Reading an antibody interface with a DUF3848 protein

The target is a DUF3848 domain-containing protein from Fusobacterium, possibly a single domain of it: MSKRKKNLEKVIQQCQKTLDRIDEELTKPEPKLTPYDIEMGNFDEVPRLILKEAKKQIKIMMQVLDKNEYMPDYIYPLIDSYLIDTELCDLLFETESIYKKYT

The starting binder is an antibody Fv: VH: QVQLKESGPGLVAPSQSLSITCTVSGFSLEFFAVNWIRQPPGKGLEWLGMIRANGSTSYNSALKSRLSITKDNSKSQVFLKMNSLQTDDTARYYCARRTVDLEDLEITAYWGQGTLVTVSA VL: DIQMTQTTSSLSASLGDRVTISCRASHDIDDELNWYQQKPDGTLKLLIYYAEELVSGVPSRFSGSGSGTDYSLTISNLEQEDVATYFCQQSYTSPRTFGGGTKLEIK

Predicted complex (target, then binder):
């Protein structure tokens, strides 16, 4: 097996891990925000709209496996917001990083 | 099913511009890049350029000053324009894409049939 | 741009021979090297990707090797249907350049 193919397998594994985790999160009830949560900016979960977009982009990443042909942008809303430091957010950043490094 | 088809002018006079349209089906230009390649009669393959999902382009440096690749995602069309044609621009012009199979990482290459462009007085 | 060089433009061999076609990149392309076959009728077919991986349905007498800047395609037990021009192409970076081709003939 070529070195390149081994690197792409790492990308596929990371993408699949993150897709599985997104799917798990999407089966949960969407949390309701209280007026206090809104006022204080207490958003401790990745918004569902962002998760659905990330899922779509990660699937495309797995089909293309070439950052020169497709570059995801699902992380930018996460950078520009006060979203919490969660396992899911970490997976989303790591998946984008591994894709860029190894494709 | 993935398909690409080139449509061009056939015959063009020297010093004029070439316009070729690649019409695609079975995939979205929003997510996949399209490449342009040409082959002069009896000669080798020459990569001309590409347009990416986000609309950015890369060109063969020897031809960059004369090339422009654009697209219309809603029409599933990619456009190649080449200025200042000379007789040595006579070639079969192809559009092409590749994809990677998720399960076995095999590359599938999809080529259009190509369109012959002859540059002659 | 990465230049791809196939120094042998044509090659003549006998049926049953083992032939090797060379391809050199001007820069390290990290095994992102493809081999295409173009039959005399103009038909193009991808044979090998990632320097050494054989496309499904391509005969096992075809193999690819190399790393860094130096790559080769080997055809064992040469058959009449192998008469074609062989092109290497790098897909490491844009522009995705081709080698000049090696025409294989049977004497």
């Amino acid at each position: 097996m070529s070195k390149r193919k081994k690197n792409l397998e790492k990308v596929i594994q990371q993408c699949q891990k993150t897709l599985d985790r997104i799917d798990e999160e999407l089966t949960k009830p969407e949390p309701k925000l209280t007026p206090y949560d809104i006022e204080m900016g207490n958003f401790d979960e990745v918004p569902r709209l962002i998760l659905k977009e990330a899922k779509k982009q990660i699937k495309i990443m797995m089909q293309v496996l070439d950052k020169n042909e497709y570059m995801p942008d699902y992380i930018y809303p996460l950078i520009d917001s006060y979203l919490i430091d969660t396992e899911l957010c970490d997976l989303l950043f790591e998946t984008e990083s591994i894709y860029k490094k190894y494709t | 099913q993935v398909q690409l088809k080139e449509s061009g002018p056939g015959l063009v006079a020297p010093s004029q511009s070439l316009s070729i349209t690649c019409t695609v089906s079975g995939f979205s230009l929003e997510f996949f890049a399209v490449n342009w390649i040409r082959q002069p009669p009896g000669k080798g393959l020459e990569w001309l350029g590409m347009i990416r999902a986000n609309g950015s382009t890369s060109y063969n440096s020897a031809l960059k000053s004369r090339l422009s690749i654009t697209k219309d995602n809603s029409k599933s069309q990619v456009f190649l324009k080449m200025n200042s044609l000379q007789t040595d621009d006579t070639a079969r012009y192809y559009c092409a894409r590749r994809t990677v199979d998720l399960e076995d990482l095999e590359i599938t290459a999809y080529w259009g049939q190509g369109t012959l462009v002859t540059v002659s007085a | 741009d990465i230049q791809m060089t196939q120094t042998t433009s044509s090659l003549s061999a006998s049926l049953g021979d083992r032939v090797t076609i060379s391809c050199r990149a001007s820069h390290d392309i990290d095994d992102e090297l493809n081999w295409y076959q173009q039959k005399p009728d103009g038909t193009l077919k991808l044979l090998i990707y990632y320097a050494e991986e054989l496309v499904s349905g391509v005969p096992s007498r075809f193999s690819g090797s190399g790393s860094g800047t130096d790559y080769s395609l080997t055809i064992s037990n040469l058959e009449q249907e192998d008469v074609a021009t062989y092109f290497c192409q790098q897909s490491y970076t844009s522009p995705r350049t081709f080698g000049g081709g090696t025409k294989l003939e049977i004497k």

The site includes the target's N-terminus, helical residues R4, K5, L8, I12, K56, I60 and M62 to V64, and a loop carrying L65, D66, N68, E69 and Y70. Binder residues are marked VH or VL, unmarked residues belong to the target, and numbering runs sequentially along each chain. All structures here are models, and every binding effect is a prediction rather than a measurement. Each variant is built on and compared with the baseline, the best design so far.

VH F32 rests against Q63 and V64, while VH A53 grazes E69 and Y70. Do VH F32Y and VH A53F together make a stronger binder, a weaker one, or neither? A weaker one is predicted, with no reliable pose. Added bulk may crowd the site, but neither change can be singled out.

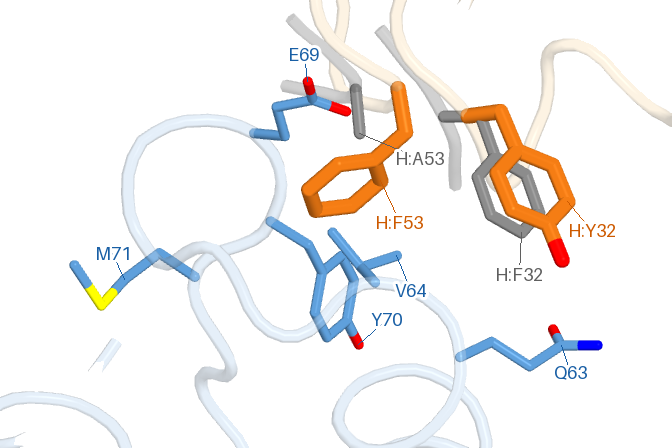
VH F32Y and VH A53F are overlaid on the earlier pose near target Q63, V64, E69 and Y70, with old side chains gray, new ones orange and target residues blue. Each close-up shows one of several predicted models, with close polar atoms joined by dashes; a bond that most other predictions lack is treated as absent in the text.

Consider VH R52K with VH R98M. VH R52 hydrogen-bonds to the N68 backbone, and VH R98 lies at the edge of D66 and E69. Does the pair raise, lower or preserve binding? It lowers predicted binding and leaves the pose uncertain. Removing a positive charge beside two acids is a plausible cause.

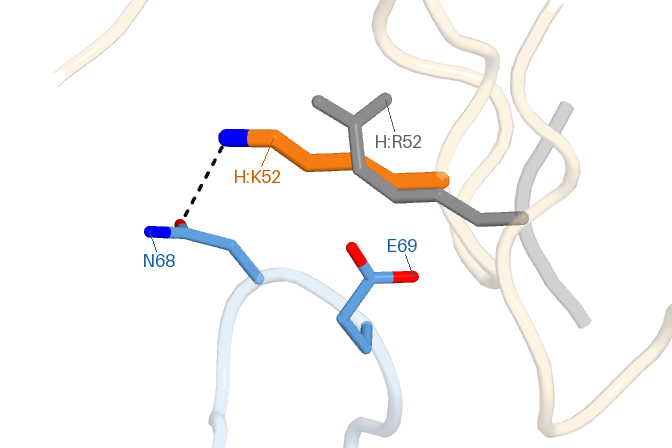
VH R52K is shown with target N68 and E69.

Neither VH S58 nor VL P95 steadily touches the target. Is the binder improved by VH S58D and VL P95I? The prediction says so, by a large margin, and both enter the baseline. The new residues make no steady contact either, but VH L105 reaches I12, and VL E53 and VL Y92 gain hydrogen bonds to S2 and N68. The effect may be indirect, through loop shape.

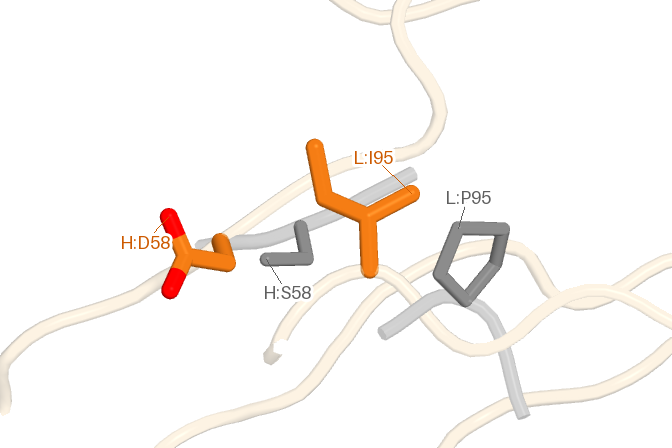
VH S58D and VL P95I are shown, with no target residue near enough to draw.

VH F32 lies on Q63 and V64, VL Y50 on R4 and L8, and VL S94 on N68. Where does combining VH F32Y, VL Y50M and VL S94H leave binding: stronger, weaker or unchanged? Much weaker in the model, which finds no dependable pose. Both variants containing VH F32Y have lost ground, though it has always had company.

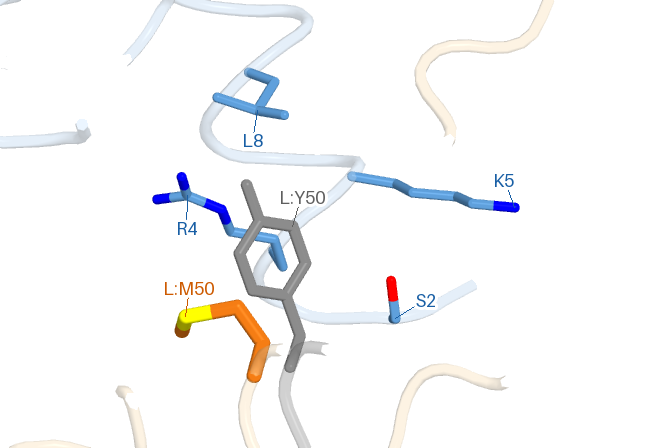
VL Y50M is shown with target S2, R4, K5 and L8.

Take VH R52L, VH L102F and VL R96E. VH R52 contacts N68 and E69, VH L102 meets I12 and M62, and VL R96 forms salt bridges with D66 and E69. Does binding rise, fall or hold? It is predicted to fall steeply, without a settled pose. An acid facing two acids probably repels them, although the other changes may contribute.

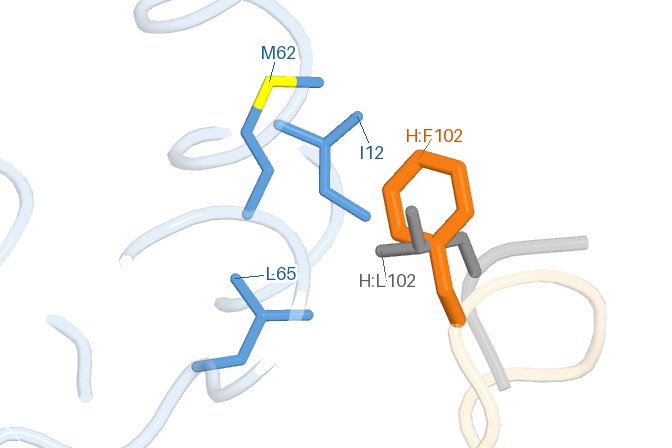
VH L102F is shown with target I12, M62 and L65.

VH R52 bonds to the N68 backbone and leans on N68 and E69. Does VH R52K alone improve the binder? Apparently not; predicted binding hardly changes, and arginine stays. Lysine keeps only the E69 contact, so the hydrogen bond seems dispensable. This points toward VH R98M in the earlier pair, though that baseline differed.

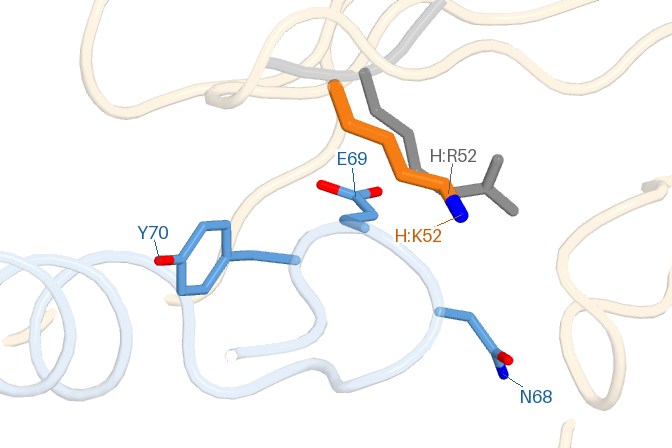
VH R52K is shown with target N68, E69 and Y70.

VL S94 sits against N68. Is VL S94A stronger, weaker or the same? It is computed to be stronger and joins the baseline. Alanine keeps the contact, VH F31 touches K56, and VH V100 gains a backbone hydrogen bond with Q63. The serine hydroxyl seems unnecessary, but local contacts do not explain the gain.

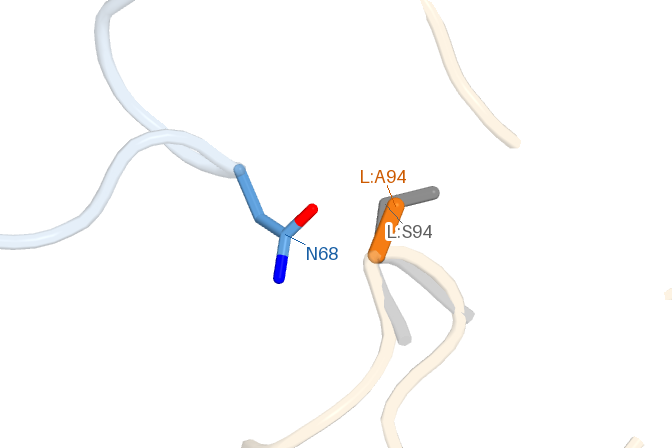
VL S94A is shown with target N68.

Consider VH F31D, where the phenylalanine covers K56 and I60. Does it raise, lower or preserve binding? It raises predicted binding and is kept. Aspartate still touches I60 and forms a salt bridge with K56, which likely suits the lysine better than a ring does. VH N35 also gains a hydrogen bond to E69.

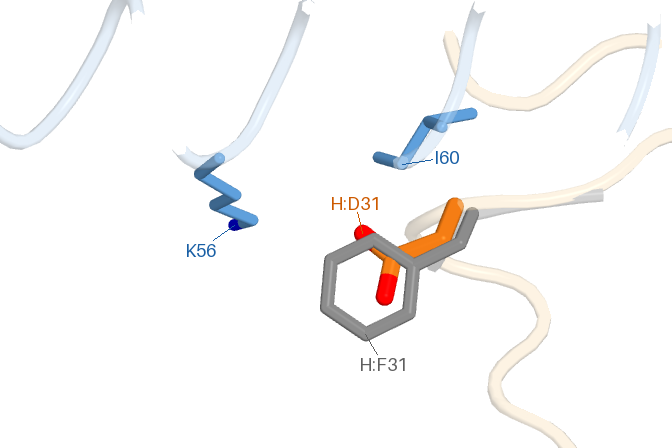
VH F31D is shown with target K56 and I60.

VL S91 skims D66 and N68, and VL R96 pairs with D66 and E69. Is the binder improved by VL S91G and VL R96W? It appears not; modelled binding worsens greatly. The glycine backbone bonds to N68, but tryptophan finds no steady contact, the pose shifts, and VH D31 leaves K56 and I60. Losing the arginine's salt bridges is the likelier cause.

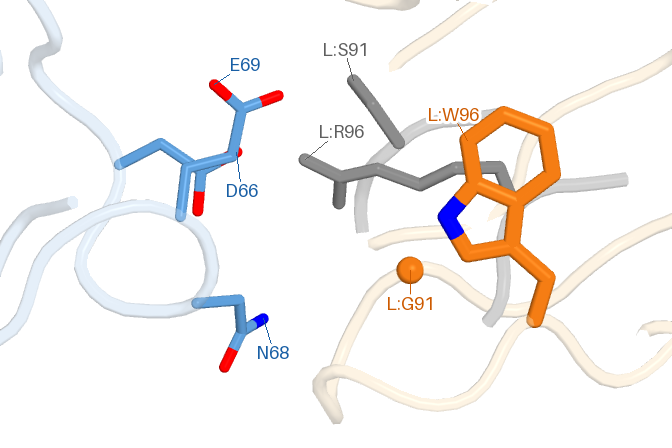
VL R96W and VL S91G are shown with target D66, N68 and E69.

VH D31 pairs with K56 and touches I60. Which way does VH D31Y go: stronger, weaker or neither? Weaker, by prediction. Tyrosine keeps I60 but loses the salt bridge, and hydrogen bonds elsewhere to E69 and Q63 disappear. An acid again seems a better fit here than an aromatic ring.

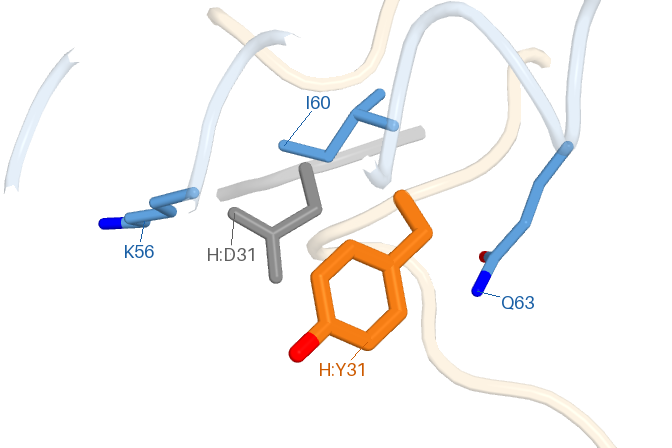
VH D31Y is shown with target K56, I60 and Q63.

Now take VH A33T, where alanine lies against E69. Does binding rise, fall or hold? The computed fall is large. Threonine bonds to the E69 backbone and VH R98 gains a salt bridge with E69, yet VH D31, VH F32 and VH N35 all lose contacts. The branched side chain may be too big, displacing its neighbours.

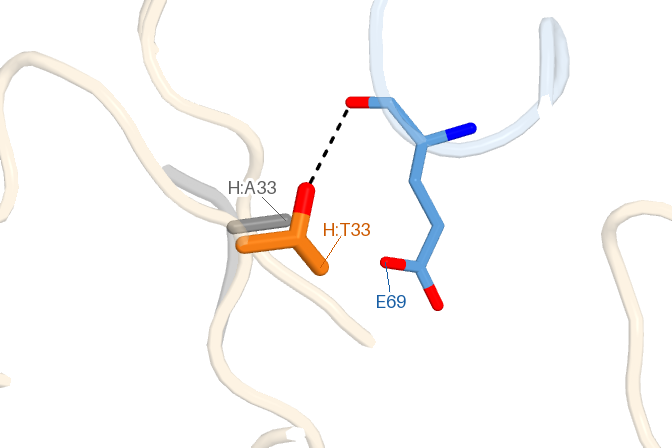
VH A33T is shown with target E69.

VH V100 touches Q63, V64 and L65 and shares a backbone hydrogen bond with Q63. Does VH V100F improve the binder? It seems not; predicted binding is about level, and valine stays. The ring keeps that bond and reaches I12 but gives up V64, so gains and losses may cancel.

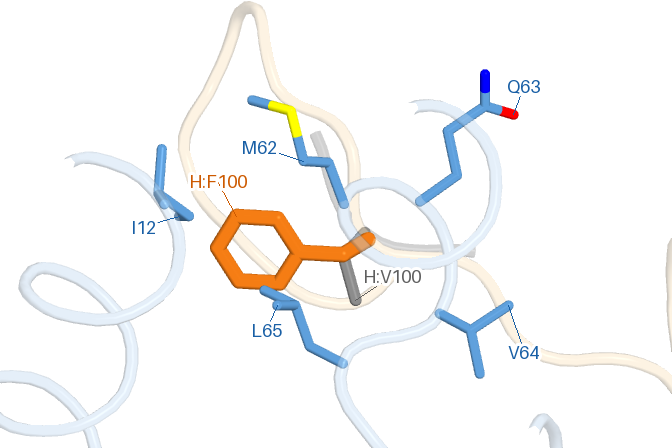
VH V100F is shown with target I12 and M62 to L65.

VH D31 pairs with K56, VH R98 bonds to D66 and the V64 backbone, and VH L105 spans K5, L8, E9 and I12. Are VH D31N, VH R98S and VH L105V together stronger, weaker or neutral? Far weaker in the prediction. Both salt bridges vanish, serine only brushes E69, and the shorter valine misses L8. Any of these losses could matter.

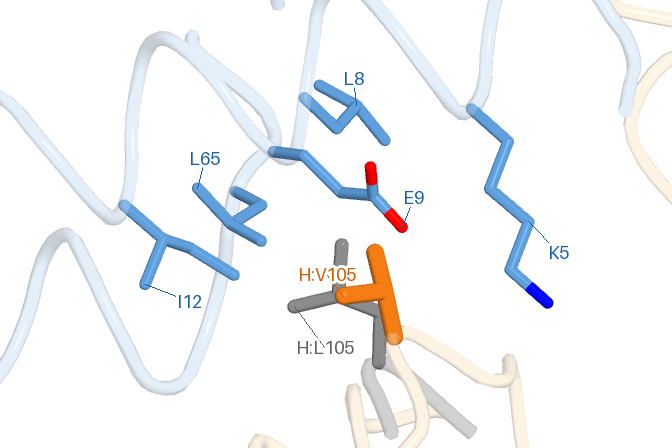
VH L105V is shown with target K5, L8, E9, I12 and L65.

Consider VH T99G, VH V100Y and VL E32D. VH T99 grazes Q63, VH V100 lies along Q63 to L65, and VL E32 pairs with R4. Do they raise, lower or preserve binding? They raise it in the model, and all are kept. Tyrosine touches L8, I12 and L65, VL D32 retains the R4 salt bridge, and VL D30 adds another, although VH D31 loses its bridge to K56. Glycine may help the loop seat the ring, but the credit cannot be divided.

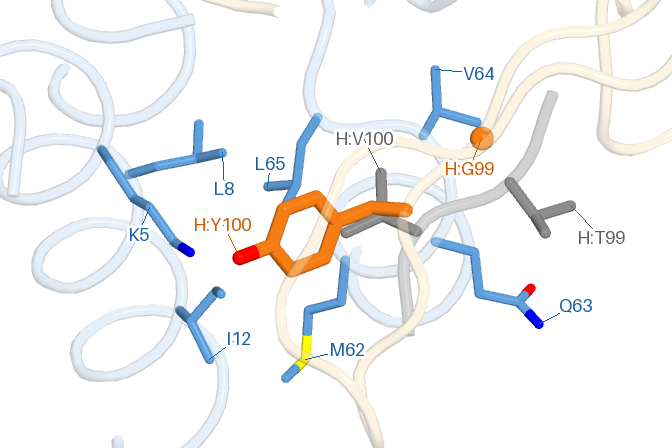
VH V100Y and VH T99G are shown with target K5, L8, I12 and M62 to L65.

VH R98 pairs with D66 and touches E69, while the framework residue VL Y49 hydrogen-bonds to K5. Is the binder improved by VH R98K and VL Y49H? It appears not; predicted binding drops sharply. Lysine only brushes E69, and histidine has no steady contact. Positive charge alone may not replace arginine's reach, though the lost K5 bond could also be responsible.

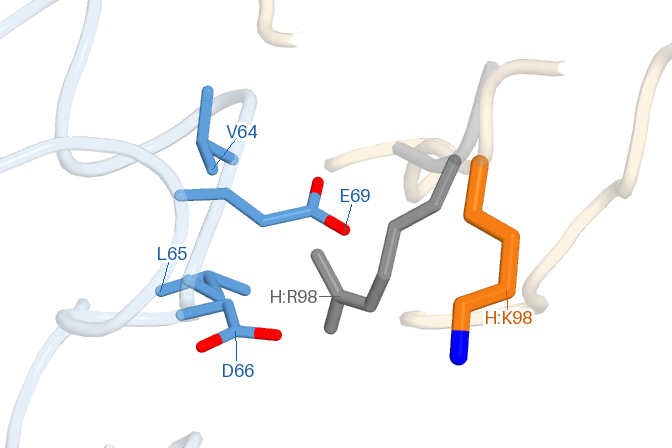
VH R98K is shown with target V64, L65, D66 and E69.

VL E52 touches S2 and bonds to its backbone. Does VL E52P make a stronger binder, a weaker one, or neither? Neither is predicted, and glutamate stays. Proline keeps the contact without the hydrogen bond, suggesting that this bond at the target's tip contributes little.

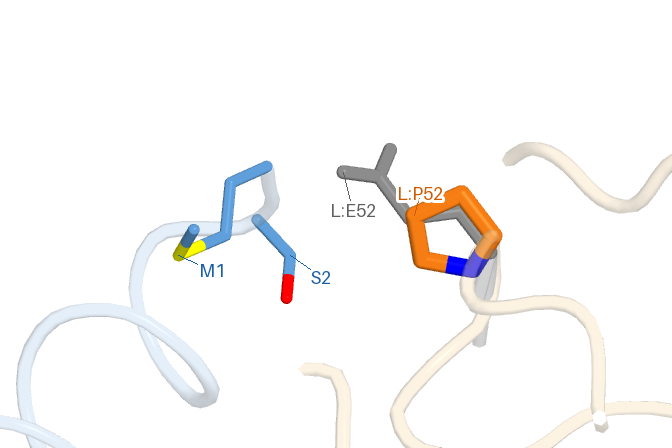
VL E52P is shown with target M1 and S2.

Take VL D31K, where aspartate only skirts R4. Does binding rise, fall or hold? It is predicted to fall. Lysine likewise makes little contact, but VL D30 loses its R4 salt bridge and VL E52 its S2 bond. A positive charge probably disturbs the acidic patch facing the basic N-terminus.

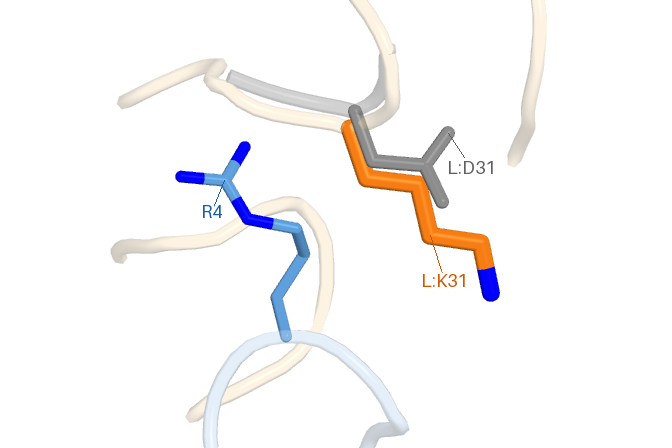
VL D31K is shown with target R4.

The best design, predicted to bind far better than the start and with a confidently modelled interface, carries VH F31D, S58D, T99G and V100Y, plus VL E32D, S94A and P95I: VH: QVQLKESGPGLVAPSQSLSITCTVSGFSLEDFAVNWIRQPPGKGLEWLGMIRANGSTDYNSALKSRLSITKDNSKSQVFLKMNSLQTDDTARYYCARRGYDLEDLEITAYWGQGTLVTVSA VL: DIQMTQTTSSLSASLGDRVTISCRASHDIDDDLNWYQQKPDGTLKLLIYYAEELVSGVPSRFSGSGSGTDYSLTISNLEQEDVATYFCQQSYTAIRTFGGGTKLEIK

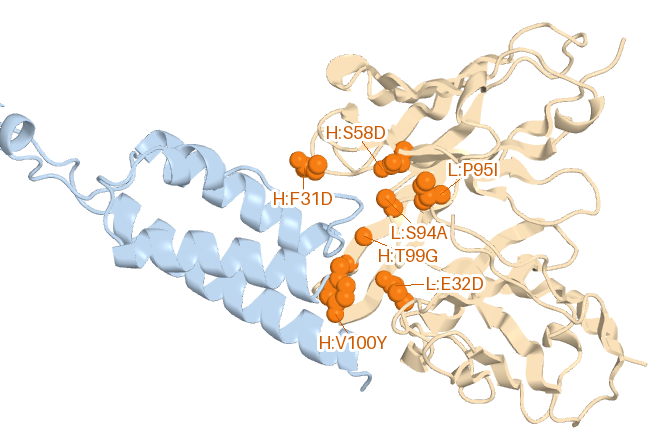
The final complex has the target in pale blue and the binder in pale orange, with side chains that differ from the start as orange spheres.

The predictions favor a binder that matches both charged ends of this site. Acids at VL 30, 31 and 32 face R4, while VL Y49 and VL Y50 meet K5. Arginines at VH 98 and VL 96 face the D66 and E69 loop; every variant replacing either fares worse, though always alongside other changes. Between these ends, VH Y100, VH L102 and VH F32 supply aromatic and aliphatic surfaces for L8, I12 and M62 to L65.

The models also favor alanine at VH 33 and VL 94, and aspartate over a ring at VH 31, although its K56 salt bridge is absent from the final model. The pair VH D58 and VL I95 is worth keeping despite making no steady contact. What the predictions discourage is extra bulk at VH 33, positive charge at VL 31, and stripping the arginines from the target's acidic loop.